User: The target is a putative hemocin immunity protein from Brucella, possibly a single domain of it.

Target sequence: MEANGKIGPHQGIELKLMLEGKKPLAKFAADNGITAEQLGDADFAPYVKSGRIKQFTVQKFDGFVEWRIYCLPGEEWRAKLCVLMLEKGDDPYFRNLFDENDLHRIDGALLGYEKSDVEFFIETITKRRMQLTGQSI

Starting nanobody, numbered sequentially along the chain: QVQLVESGGGLVQPGGSLRLSCAASGSIDTLSTMGWYRQAPGEQRESVASMYSNGQPRYADSVKGRFTISRDNAKNTVALQMNSLKPEDTAVYYCHASDIGGYTYFMYWGQGTQVTVSS

Predicted complex (target, then binder):
Amino acid sequence: MEANGKIGPHQGIELKLMLEGKKPLAKFAADNGITAEQLGDADFAPYVKSGRIKQFTVQKFDGFVEWRIYCLPGEEWRAKLCVLMLEKGDDPYFRNLFDENDLHRIDGALLGYEKSDVEFFIETITKRRMQLTGQSI
Amino acid sequence: QVQLVESGGGLVQPGGSLRLSCAASGSIDTLSTMGWYRQAPGEQRESVASMYSNGQPRYADSVKGRFTISRDNAKNTVALQMNSLKPEDTAVYYCHASDIGGYTYFMYWGQGTQVTVSS
């Protein structure tokens, strides 16, 4: 899949873009037991130790899932908002206030995606849902 | 709602092979992980193999070199090729998938399929 027009156009180049100052935040979700090398965020560790990148962590389901959120210094507000949204993401009251596409738009902005890439992503997953659920377009 | 449907379990002699398959259906945005866990009688459920959507596999040490996981992201299917089977591999094998829909994380499990390795 081409980088442009695909879901997650920063996938695989998050650290590079962040060190270049072109991406303010990245996040990775690990199931219980996957290594950082397999997930793809192992190379962040030296920069977290040096303070060039800040790390936040959210665990859910008794530690079965761990989100690791990396941000540039000065962008911690983005990471804190991600943490809040992850902690509230399965709360029915929160989800009644913010539908899935609202969250995708916020997420895209926090991760430094262009609005057109976010809207392409939303359009793509919406078509996929309709095809898989059998709903007419 | 995602449903996982497993197939391919059965009875096999030691040294034999089986191929498990699992298909996800329903309302699926993005599945980050698909894979297998197993549970022998009286034991805790343990991870066997998993694959992220980026194509990176993970294997339990006990199955490395004998089992191969493969994934078709377009069809949301995952397969486990199990070679050189041992009696210790006897267990119920469960398909597992996770879905990261924005800031929501869902875990899905199949009903399980029995694998029995016995002479």

Advisor: All structures and outcomes here are computed predictions, with nothing measured in a lab.

User: What does Asp29→Phe/Arg58→Tyr do to the nanobody?

Advisor: Predicted affinity falls. In the starting design, CDR1's Asp29 forms a salt bridge with target Arg129, and CDR2's Arg58 hydrogen-bonds to the backbone of target Gly33. The candidate has no reliable pose, and either change could be responsible.

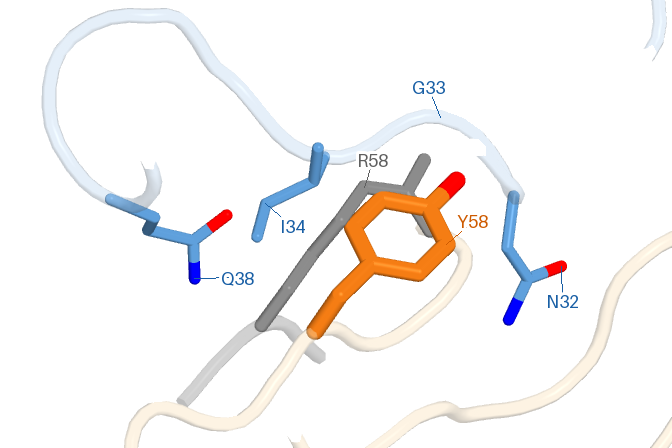
Arg58→Tyr near target Asn32, Gly33, Ile34 and Gln38, with the old side chain gray, the new one orange and target residues blue. Throughout, dashed lines are the polar contacts of just the one model drawn; the description keeps to bonds found in a majority of the models.

User: What about Arg58→Ala/His96→Ile?

Advisor: This is expected to be a weaker binder. Alanine cannot make arginine's side-chain hydrogen bond to target Gly33, and CDR3's His96 had rested against target Phe64. The new placement is uncertain, and the two effects cannot be separated.

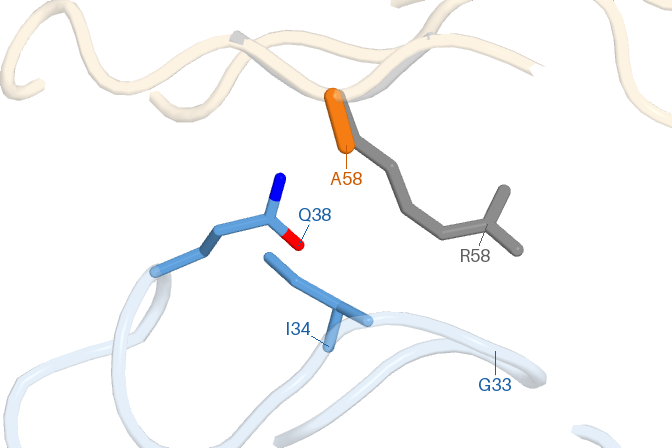
Arg58→Ala laid onto the earlier pose, near target Gly33, Ile34 and Gln38.

User: And Ile100→Thr?

Advisor: That gives a predicted loss. Ile100, in CDR3, sits against target Ala29. No dependable pose emerges, but the smaller, more polar threonine may cover this nonpolar spot less well.

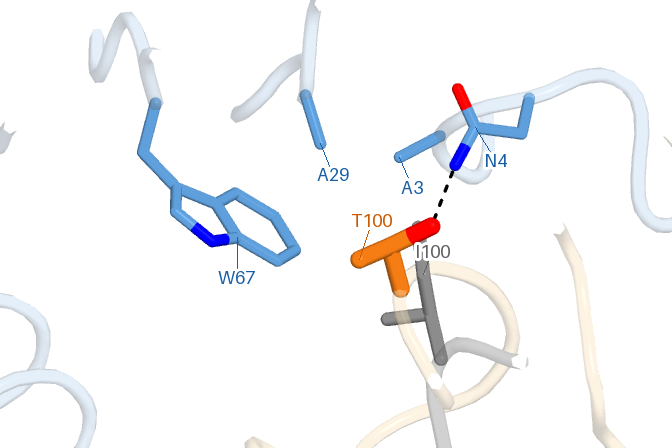
Ile100→Thr near target Ala3, Asn4, Ala29 and Trp67.

User: How does Tyr103→Ile fare?

Advisor: Predicted affinity falls. This CDR3 tyrosine lies against target Cys82, Met85 and Leu86 and hydrogen-bonds to target Asp107. The candidate cannot be placed with confidence, though isoleucine's shorter reach and missing hydroxyl are plausible causes.

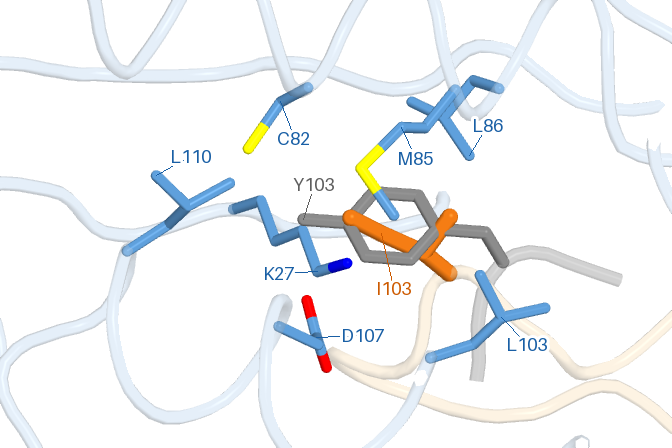
Tyr103→Ile near target Met85, Leu86 and Asp107.

User: What happens with Pro57→Thr?

Advisor: Predicted affinity rises sharply, making this the current lead. Position 57 in CDR2 keeps its backbone hydrogen bond to target Gln38, but the pose shifts. The binder's Tyr52 now touches target Asn32 and hydrogen-bonds to the backbones of Asn32 and Ile34. Removing proline's rigid ring may let the loop settle more favorably.

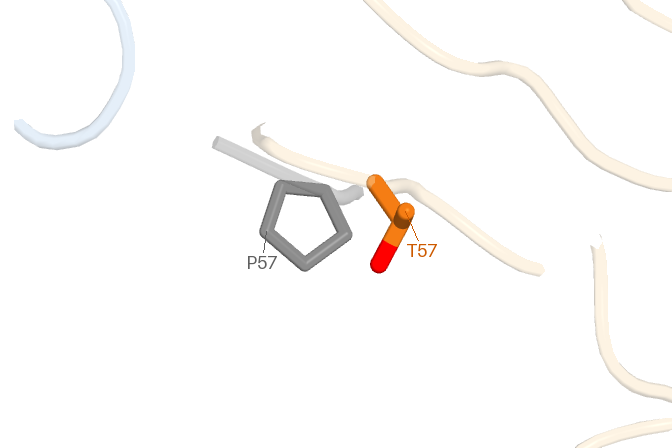
Pro57→Thr, with no target residue close enough to be drawn.

User: What does Tyr52→Val do to that lead?

Advisor: It brings a large predicted loss. Valine has neither the ring that lay against target Asn32 and Ile34 nor a hydroxyl to bond with their backbones. That probably matters, although the resulting pose is too uncertain to confirm it.

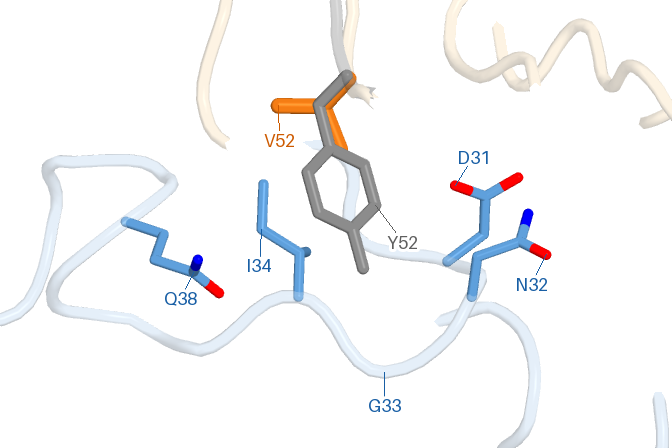
Tyr52→Val laid onto the earlier pose, near target Asn32 and Ile34.

User: And Ser98→Leu?

Advisor: The candidate is expected to be a much weaker binder. CDR3's Ser98 hydrogen-bonds to target Asp31, whereas leucine only presses against Asp31, Phe61 and Val65. The pose moves, and the binder loses hydrogen bonds from Tyr37 to target Asn32 and from Asn54 to the target's Gln38 backbone. A bulky nonpolar group seems ill-suited beside this carboxylate.

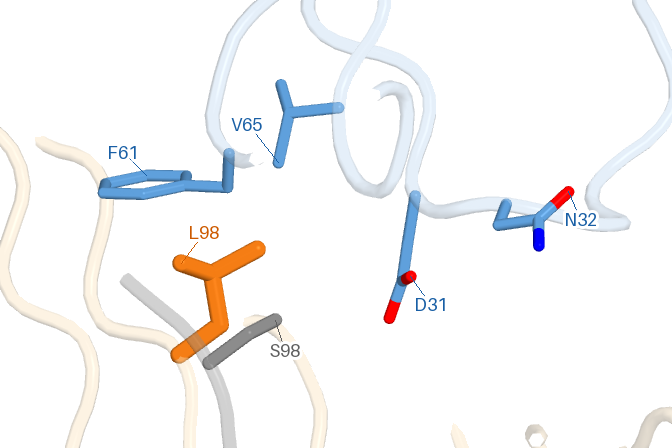
Ser98→Leu near target Asp31, Asn32, Phe61 and Val65.

User: How about Asp29→Gly/Ser98→Ala?

Advisor: Predicted affinity falls steeply. In the current lead, Asp29 touches target Arg128. Glycine removes that side chain, while alanine removes the hydroxyl that bonds to target Asp31. There is no trustworthy pose, and neither change can be singled out.

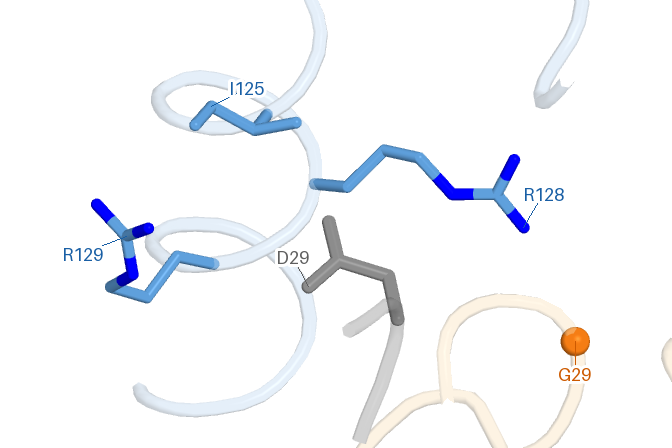
Asp29→Gly laid onto the earlier pose, near target Ile125, Arg128 and Arg129.

User: What comes of Gln56→Thr/Gly101→Glu?

Advisor: The pair yields a predicted gain and becomes the current lead, keeping Thr57. In CDR2, Gln56 simply rested on target Gln38, and threonine adds a hydrogen bond to it. In CDR3, Gly101 only grazed target His104, while glutamate forms a salt bridge with target Arg129. The binder's Tyr105 also gains a hydrogen bond to target Asn32, though Ile100 leaves target Ala29. Both changes add polar contacts, so either or both may help.

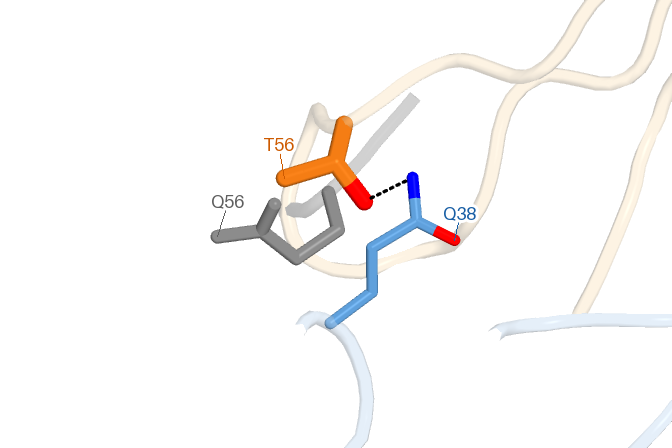
Gln56→Thr beside target Gln38.

User: And Arg58→Tyr/Ile100→Asn?

Advisor: A much weaker binder is expected. In the current lead, Arg58 bonds to the target's Gly33 backbone, and Ile100 nestles against target Asp31 and Val65. Disturbing either could be costly, but the prediction settles on no clear arrangement.

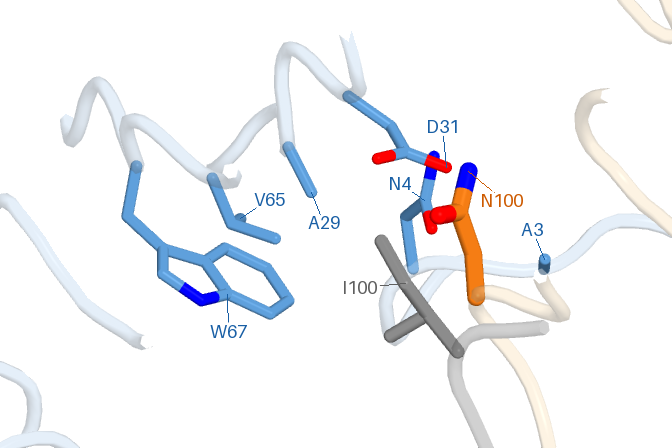
Ile100→Asn laid onto the earlier pose, near target Ala29, Asp31, Val65 and Trp67.

User: What does Tyr103→Pro do?

Advisor: The predicted loss is large. By now the tyrosine contacts target Met85, Leu86, Gly89 and Leu103, hydrogen-bonds to target Lys27 and Asp107, and bonds through its backbone to target Glu100. Proline lacks the aromatic ring, hydroxyl and backbone NH, and may distort the loop, though no credible pose shows this.

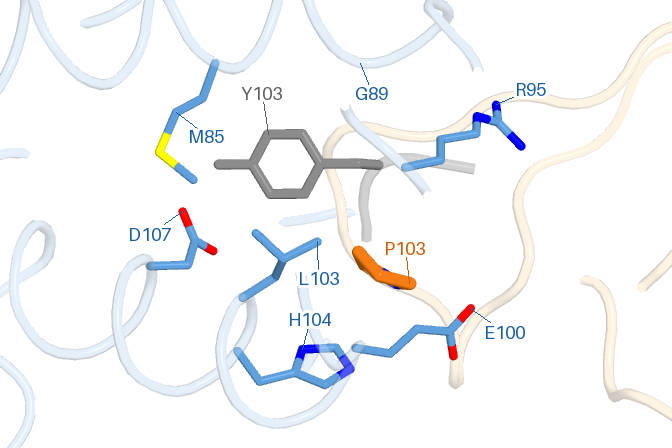
Tyr103→Pro near target Met85, Glu100, Leu103 and Asp107.

User: And Tyr103→Leu?

Advisor: Predicted affinity falls. Leucine still meets the target's Met85, Leu86 and Leu103, but the hydrogen bonds at this position disappear. The pose shifts, and the binder's Ile100 loses its hold on target Asp31 and Val65. Taken with isoleucine and proline, this suggests that nonpolar contact alone cannot replace a long aromatic side chain with a polar tip.

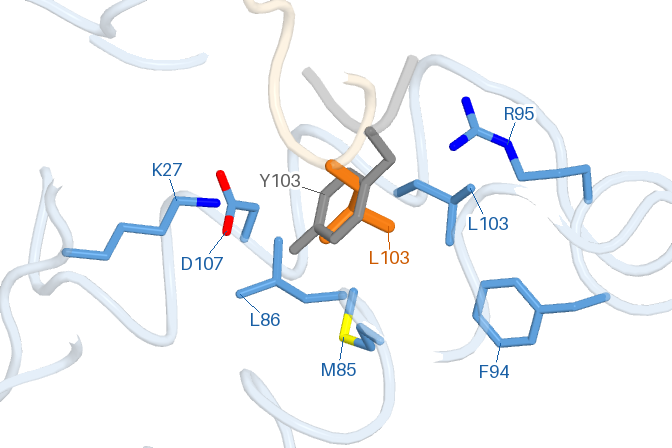
Tyr103→Leu near target Lys27, Met85, Leu86, Leu103 and Asp107.

User: How does Ser50→Asp turn out?

Advisor: It is a predicted loss. CDR2's Ser50 hardly reaches target Asn32, and aspartate forms a hydrogen bond with it, as does the binder's His96. However, the binder's Ser98 loses its bond to Asn32, Tyr52 no longer rests against that residue, and Arg58 loses its bond to the target's Gly33 backbone. The new bonds seem to come at the expense of a better network.

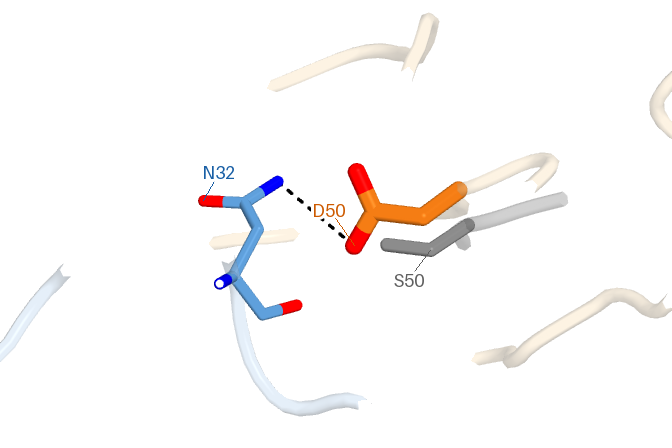
Ser50→Asp beside target Asn32.

User: What about Thr104→Arg?

Advisor: Predicted affinity rises, and this becomes the current lead. CDR3's Thr104 only brushed target Arg95 and Glu100. Arginine forms salt bridges with target Asp90 and Glu100, which apparently outweigh the nearby positive charge of Arg95. Elsewhere, the binder's Asp99 and Thr30 gain bonds to target Lys6, while Ser98 loses its bond to target Asn32 and Ile100 leaves target Asp31 and Val65.

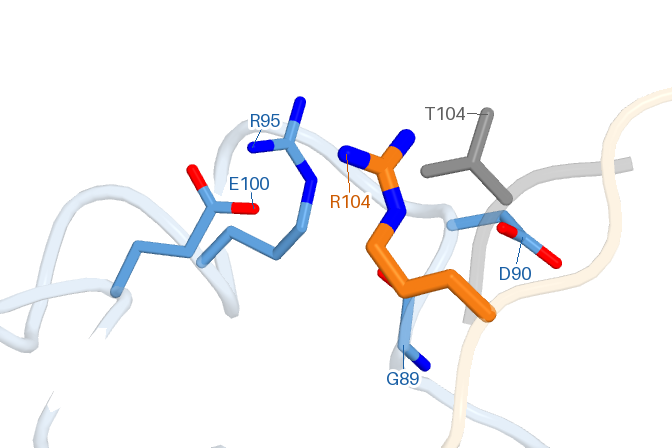
Thr104→Arg near target Gly89, Asp90, Arg95 and Glu100.

User: And Ser98→His?

Advisor: This candidate is expected to be a far weaker binder. Histidine keeps the hydrogen bond to target Asp31, but the binder's Thr30 loses its bond to target Lys6, and Thr33 and Tyr52 lose interactions with target Asn32. As with leucine, extra bulk may unsettle the surroundings, so a hydrogen bond alone appears insufficient.

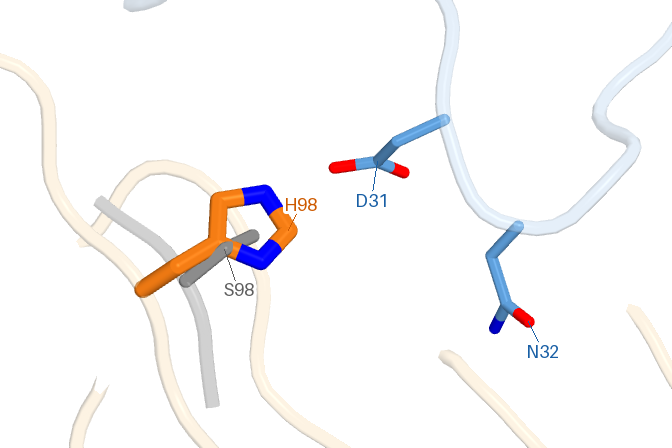
Ser98→His near target Asp31 and Asn32.

User: Which design is best overall?

Advisor: It is the one carrying Gln56→Thr/Pro57→Thr/Gly101→Glu/Thr104→Arg. It has a confidently modelled interface and is expected to be a much stronger binder than the start.

Its sequence: QVQLVESGGGLVQPGGSLRLSCAASGSIDTLSTMGWYRQAPGEQRESVASMYSNGTTRYADSVKGRFTISRDNAKNTVALQMNSLKPEDTAVYYCHASDIEGYRYFMYWGQGTQVTVSS

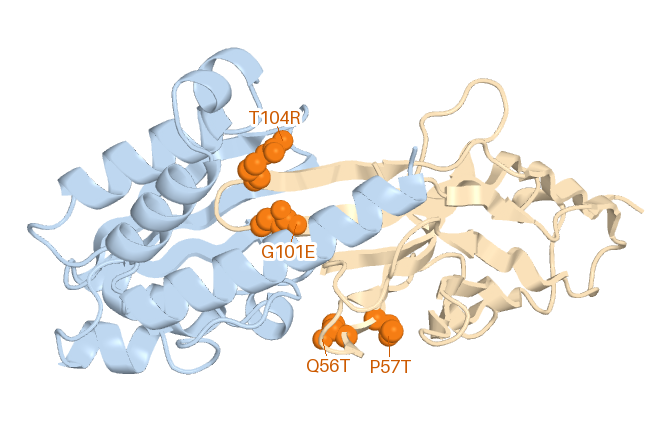
The whole final complex, with the target pale blue, the binder pale orange and side chains that differ from the start as orange spheres.

User: What does this target want from a binder?

Advisor: In CDR2, the predictions favor Tyr52, whose ring and hydroxyl suit the target's Asn32 to Ile34 loop, and threonine over proline at 57. Arg58 bonds to the same loop and Thr56 meets target Gln38, though neither was changed alone.

In CDR3, they favor a small hydrogen-bonding serine at 98 for target Asp31, nonpolar isoleucine at 100, and tyrosine at 103 against target Met85 and Leu103. Charges should complement the target: Arg104 faces its Asp90 and Glu100, while Glu101, introduced only alongside Thr56, faces its Arg128 and Arg129. The binder's Tyr37, His96, Tyr105 and Met107 cover the target's nonpolar Phe61, Phe64 and Val65 patch, although their individual contributions are untested.

The predictions disfavor bulk at 98, aliphatic replacements for the tyrosines at 52 and 103, threonine at 100, and aspartate at 50, where a new hydrogen bond displaces existing contacts.